Engineer: The target is a bacterial RTX toxin-activating lysine-acyltransferase: MNSRPPPADQQIGYFEALGMLTELALHSALHRNWFVADIGINLVPALRTGQCKIYFDEHRMPTSFATWALVHDDDHKALRNHGRTPPPDRWASGAHLWFIDVVAPFGNVREIVRDLQRRHFPHLPVAHAVRRNVDGSMRRIQTWHNAMARHDQADGGLRPPAGQQAGMPGRSGTLRRQDR

The starting binder is a nanobody, numbered sequentially along its chain: QVQLQESGGGLVQAGGSLRLSCAASGRTVSDLIMGWYRQAPGKEREFVATIFFFDFTNYADSVKGRFTISRDNAKNTVYLQMNSLKPEDTAVYYCAAREVDYTVALGPYLDMDYWGQGTQVTVSS

Where do they meet?

Analyst: The binder's CDR2 loop lies against target Tyr14, Phe15, Arg48 and Thr49, all in helices, and reaches the loop around target Pro88. CDR3 meets a largely nonpolar patch including target Ile12, Leu47, Ile54 and Trp68. All structures and binding effects here are computed by a prediction model, not measured in a laboratory.

Engineer: What happens with leucine in place of Tyr59 and isoleucine in place of Leu110 in the binder?

Analyst: Neither original residue has a steady target contact. The mutant is a comparable predicted binder, so the start remains the running best. The pose shifts, but Leu59 stays unengaged and Ile110 only grazes target Arg159, suggesting both positions are peripheral.

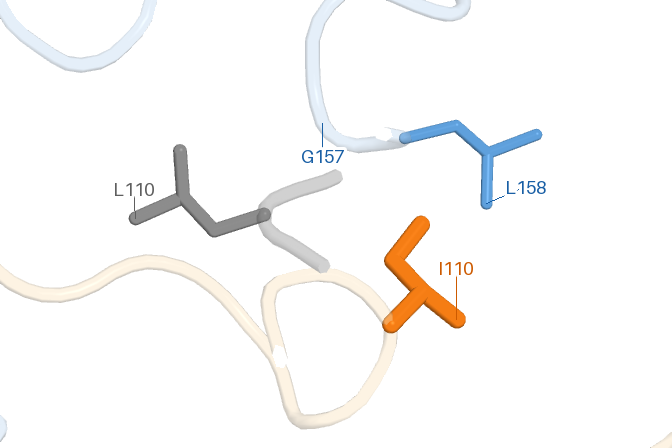
Isoleucine (orange) in place of binder Leu110 (gray, overlaid on the new pose), with target Gly157 and Leu158 in blue. Here and below, any dashes link polar atoms that lie close in one sampled model; the text follows the consensus of the predictions, so the two can differ.

Engineer: And leucine in place of Arg98, with aspartate in place of Glu99?

Analyst: Again, neither touches the target consistently. This is a far poorer predicted binder, with no reliable pose. Direct contacts don't explain the loss; one or both residues may support the shape of CDR3.

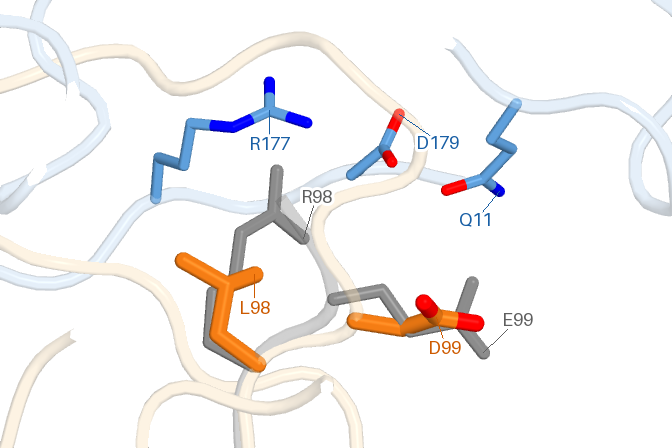
Binder Leu98 and Asp99 overlaid on the earlier pose, with target Gln11, Arg177 and Asp179.

Engineer: What about arginine in place of Tyr109?

Analyst: The tyrosine rests on target Leu124. Predicted binding is about unchanged, and the mutation is not kept. Arginine just brushes target Leu70, while binder Tyr102 gains target Tyr14 in a shifted pose. The ring at 109 seems dispensable.

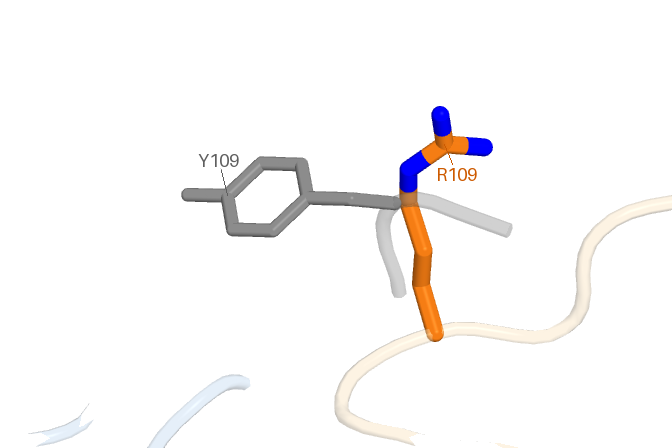
Arginine in place of binder Tyr109.

Engineer: Leucine in place of Phe52?

Analyst: That ring lies against target Arg48 and Thr49. The mutant is a poorer predicted binder and cannot be placed with confidence. Leucine may be too small to cover the same surface.

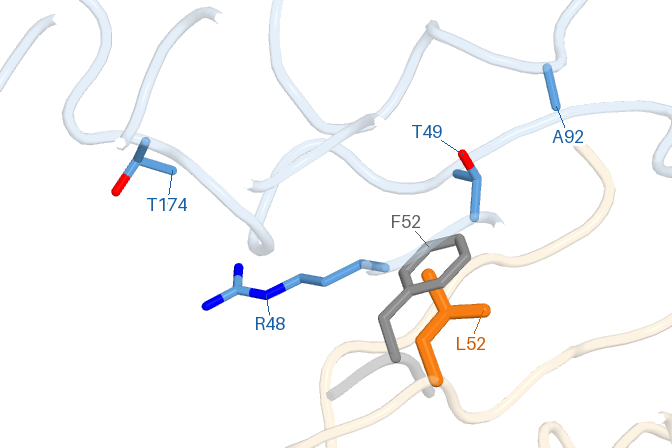
Leucine in place of binder Phe52, with target Arg48, Thr49 and Ala92.

Engineer: How about serine in place of Thr103 and lysine in place of Val104?

Analyst: Thr103 contacts target Ile12 and Phe56, and Val104 contacts target Arg177. The result is a similar predicted binder, so the start stays. Serine keeps both partners, and lysine skims target Lys53. Binder Asp101 gains a hydrogen bond to the target Ile12 backbone while binder Ala105 loses its bond to target His120, perhaps an even trade.

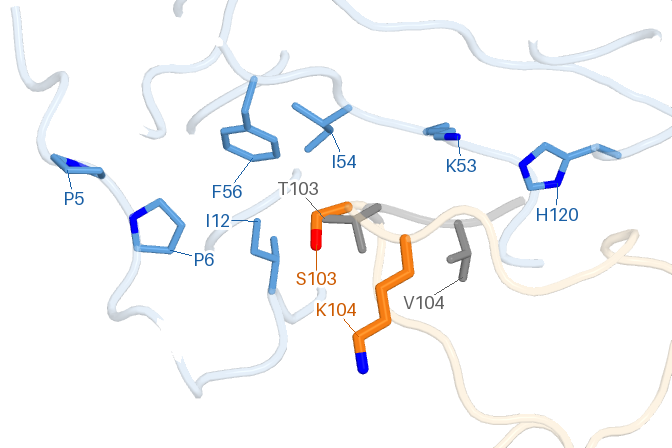
Serine and lysine at binder positions 103 and 104, with target Ile12, Lys53 and Phe56.

Engineer: Tryptophan in place of Phe52, with alanine in place of Gly107?

Analyst: Phe52 covers target Arg48 and Thr49, whereas Gly107 has no steady partner. The pair gives a poorer predicted binder with an uncertain pose. The larger ring may fit badly, but its effect isn't separable from alanine's.

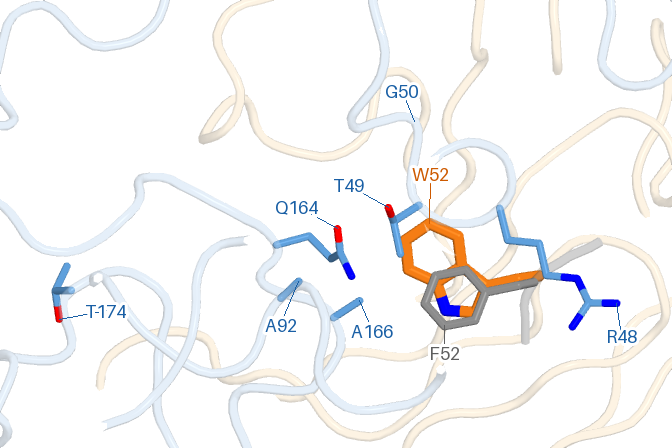
Tryptophan in place of binder Phe52, with target Arg48, Thr49 and Gly50.

Engineer: Suppose tryptophan in place of Phe52 comes with arginine in place of Glu99.

Analyst: Of those, only Phe52 has steady contacts, with target Arg48 and Thr49. This too is a poorer predicted binder, again without a dependable pose. Tryptophan is the shared suspect, though the charge reversal could contribute.

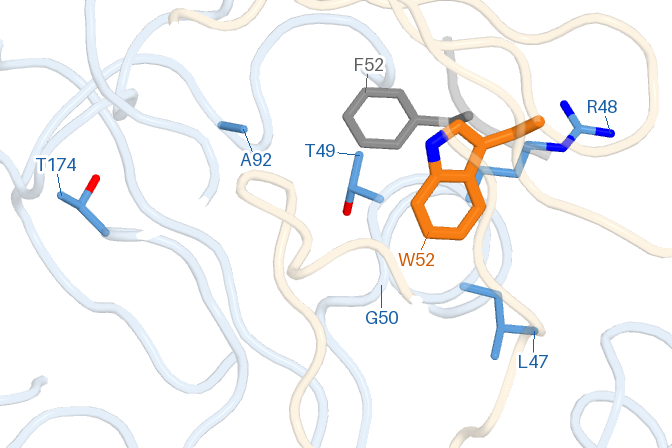
Tryptophan in place of binder Phe52, with target Leu47, Arg48 and Thr49.

Engineer: What does lysine in place of Tyr102 do?

Analyst: The tyrosine sits among target Ile12, Ala17, Leu47, Cys52 and Ile54. It hydrogen-bonds to the backbone of that leucine and pairs backbones with Ile54. The mutant is a far poorer predicted binder, and no trustworthy pose emerges. A flexible, charged side chain probably suits this nonpolar pocket badly.

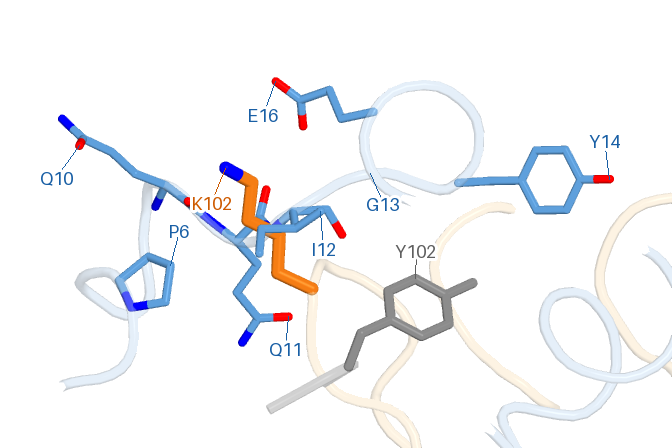
Lysine in place of binder Tyr102, overlaid on the earlier pose, with target Ile12, Gly13 and Tyr14.

Engineer: And leucine in place of Phe53?

Analyst: Phe53 leans on target Arg48. Leucine makes a better predicted binder, which becomes the running best. It keeps that contact and adds a backbone-to-backbone hydrogen bond with the same arginine. The smaller side chain may let the main chains approach.

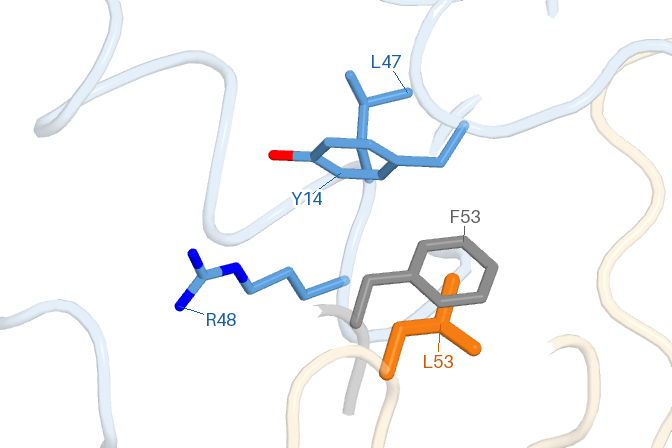
Leucine in place of binder Phe53, with target Tyr14, Leu47 and Arg48.

Engineer: On that design, valine in place of Thr103 and threonine in place of Val104?

Analyst: Here Thr103 touches target Pro5, Pro6 and Ile12, while Val104 grazes target Pro5 and Lys53. This is a better predicted binder, and both mutations carry forward. Val103 meets target Ile12 and Phe56, and the backbone of Thr104 hydrogen-bonds to target His120. Either nonpolar packing or a repositioned loop could account for the gain.

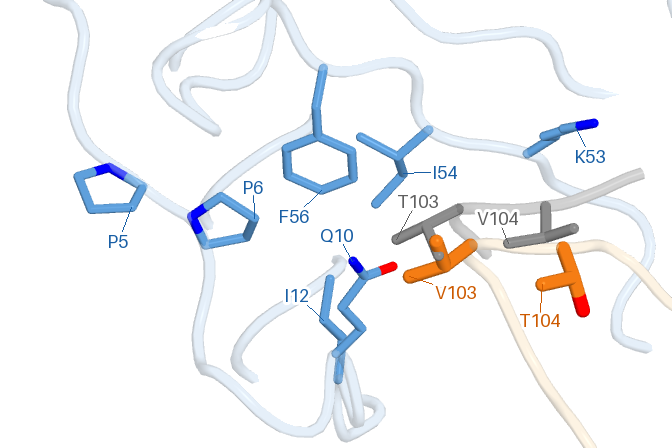
Valine and threonine at binder positions 103 and 104, with target Ile12, Lys53 and Phe56.

Engineer: What about leucine in place of the binder's Phe56?

Analyst: Its ring contacts target Arg48 and Pro88. The mutant is a better predicted binder and takes over as the running best. Leucine retains both partners and adds target Asp89 as the pose shifts, so a branched side chain may fit this loop more closely.

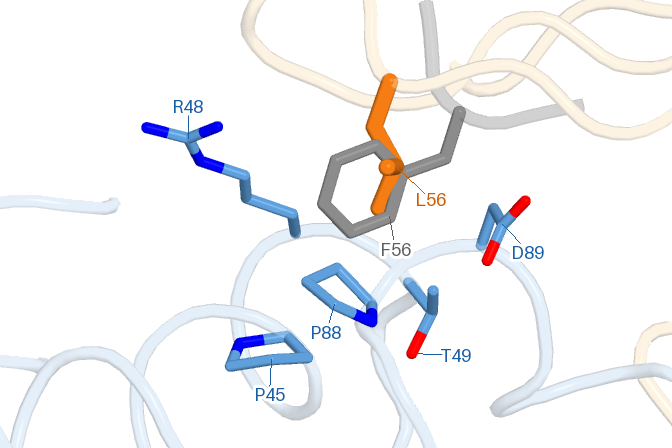
Leucine in place of binder Phe56, with target Arg48, Pro88 and Asp89.

Engineer: Leucine in place of Gly107?

Analyst: The glycine now lightly touches target His120. The mutant is neither a better nor a poorer predicted binder, so glycine stays. Leucine makes the same glancing contact, apparently finding nothing to fill.

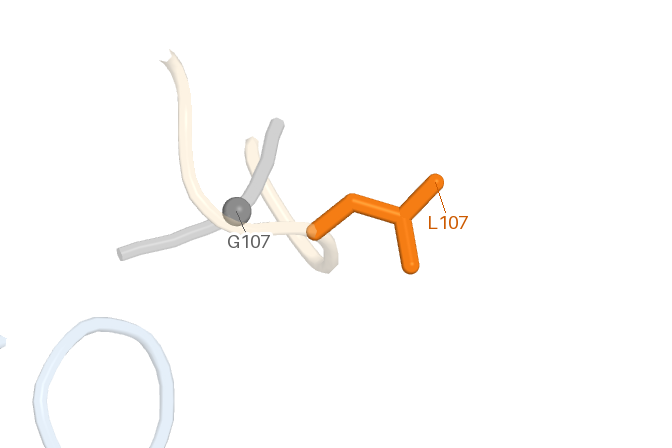
Leucine in place of binder Gly107.

Engineer: How does leucine in place of Phe52 fare in this background?

Analyst: Phe52 now rests on target Thr49. The mutation yields a far poorer predicted binder. Leucine only skims target Arg48 and Thr49, and although the shifted pose adds some CDR3 packing, binder Thr104 loses its hydrogen bond to target His120. The ring may help seat the whole binder.

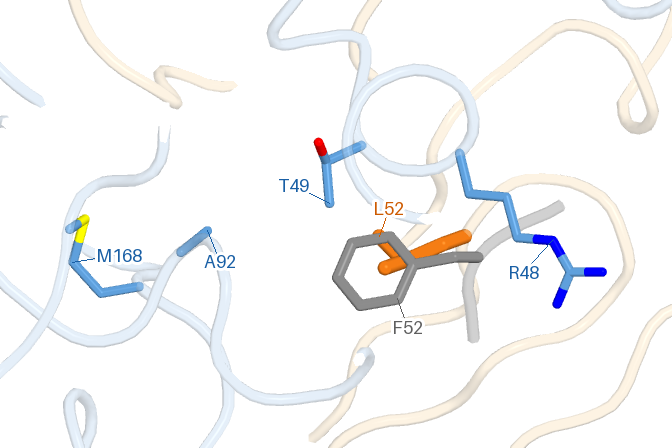
Leucine in place of binder Phe52, with target Arg48, Thr49 and Ala92.

Engineer: Threonine in place of Val103, with arginine in place of Leu106?

Analyst: Val103 contacts target Ile12, and Leu106 has no steady partner. The mutant is a better predicted binder and the new running best. Thr103 meets target Pro6, while Arg106 brushes target His120 and Phe121. Binder Ala105 trades target Lys53 for His120, which loses its bond to binder Thr104 and its packing with binder Pro108. These mixed changes don't clearly explain the gain; arginine may simply suit an exposed position.

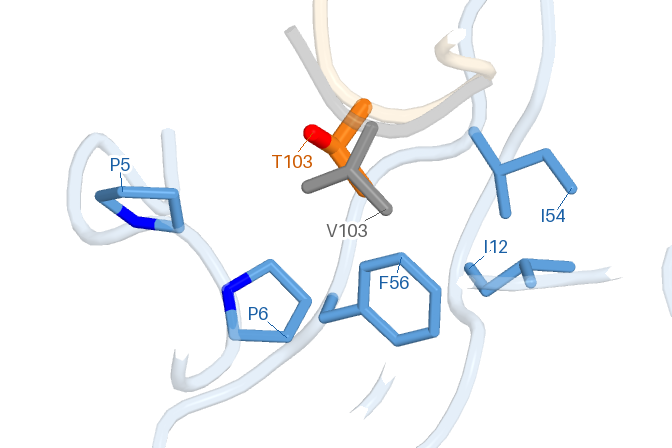
Threonine in place of binder Val103, with target Pro5, Pro6 and Ile12.

Engineer: What about serine in place of Leu53 and glutamine in place of Arg98?

Analyst: Leu53 lies against target Tyr14 and Arg48, pairing backbones with the latter, and Arg98 grazes target Thr49 and Gly50. This is a far poorer predicted binder. Serine keeps the arginine contacts but loses target Tyr14, and glutamine has no steady partner. Binder Ile33 also leaves target Thr49, though contacts form elsewhere. Lost nonpolar packing, lost loop support or both could be responsible.

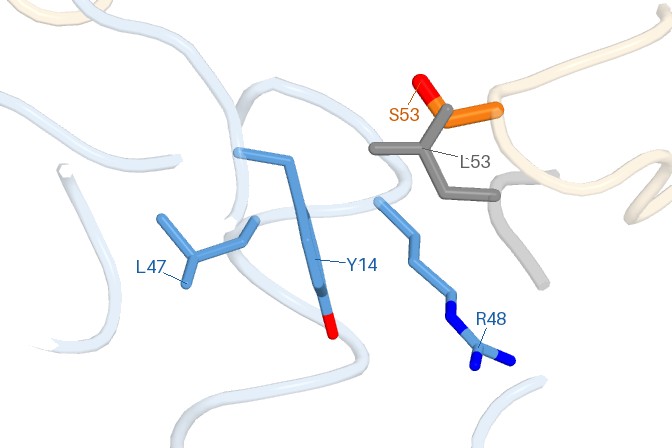
Serine in place of binder Leu53, with target Tyr14, Leu47 and Arg48.

Engineer: And glutamine in place of Thr57, with serine in place of Asn58?

Analyst: Thr57 brushes target Asp89, and Asn58 hydrogen-bonds to the backbone of target Ala92. The pair makes a better predicted binder and is kept. Gln57 remains marginal, while Ser58 bonds to the backbone of target Asp89. Binder Leu56 gains packing on target Arg48, as does binder Tyr109 on target Ser93. The shorter serine may allow a closer fit, though neither mutation is seen alone.

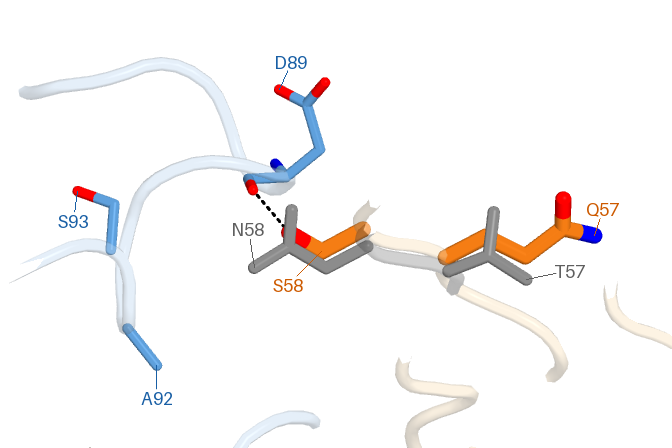
Glutamine and serine at binder positions 57 and 58, with target Asp89, Ala92 and Ser93.

Engineer: Which design ranks highest overall?

Analyst: That one, a far better predicted binder than the start, with a confidently modelled interface: QVQLQESGGGLVQAGGSLRLSCAASGRTVSDLIMGWYRQAPGKEREFVATIFLFDLQSYADSVKGRFTISRDNAKNTVYLQMNSLKPEDTAVYYCAAREVDYTTARGPYLDMDYWGQGTQVTVSS

It differs from the start by Leu53, Leu56, Gln57, Ser58, Thr104 and Arg106, with position 103 back at threonine.

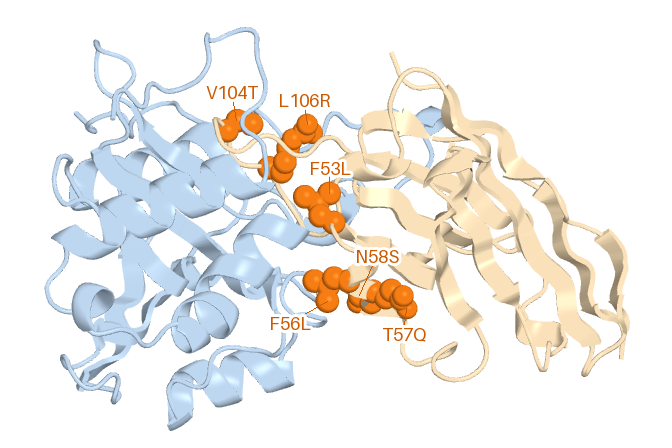
The final complex, with the target pale blue, the binder pale orange and the changed side chains as orange spheres.

Engineer: So what does this target want from a binder?

Analyst: In CDR3, the predictions favor Tyr102 in the nonpolar pocket around target Leu47 and Ile54, where it supplies both packing and hydrogen bonds. In CDR2, they favor phenylalanine at 52 against target Thr49, but leucine over phenylalanine at 53 and 56 beside target Arg48. A small polar serine at 58, paired with Gln57, suits the backbone of target Asp89. Binder Ile33, Phe54 and Ala105 also carry the interface, though no mutant tests them.

The predictions argue against lysine at binder position 102, leucine at 52 and probably tryptophan there too. Replacing binder Arg98 looks risky despite its sparse contacts: both mutants lacking it are far poorer predicted binders, although each carries another mutation. Binder positions 59, 103, 104, 107, 109 and 110 appear more tolerant.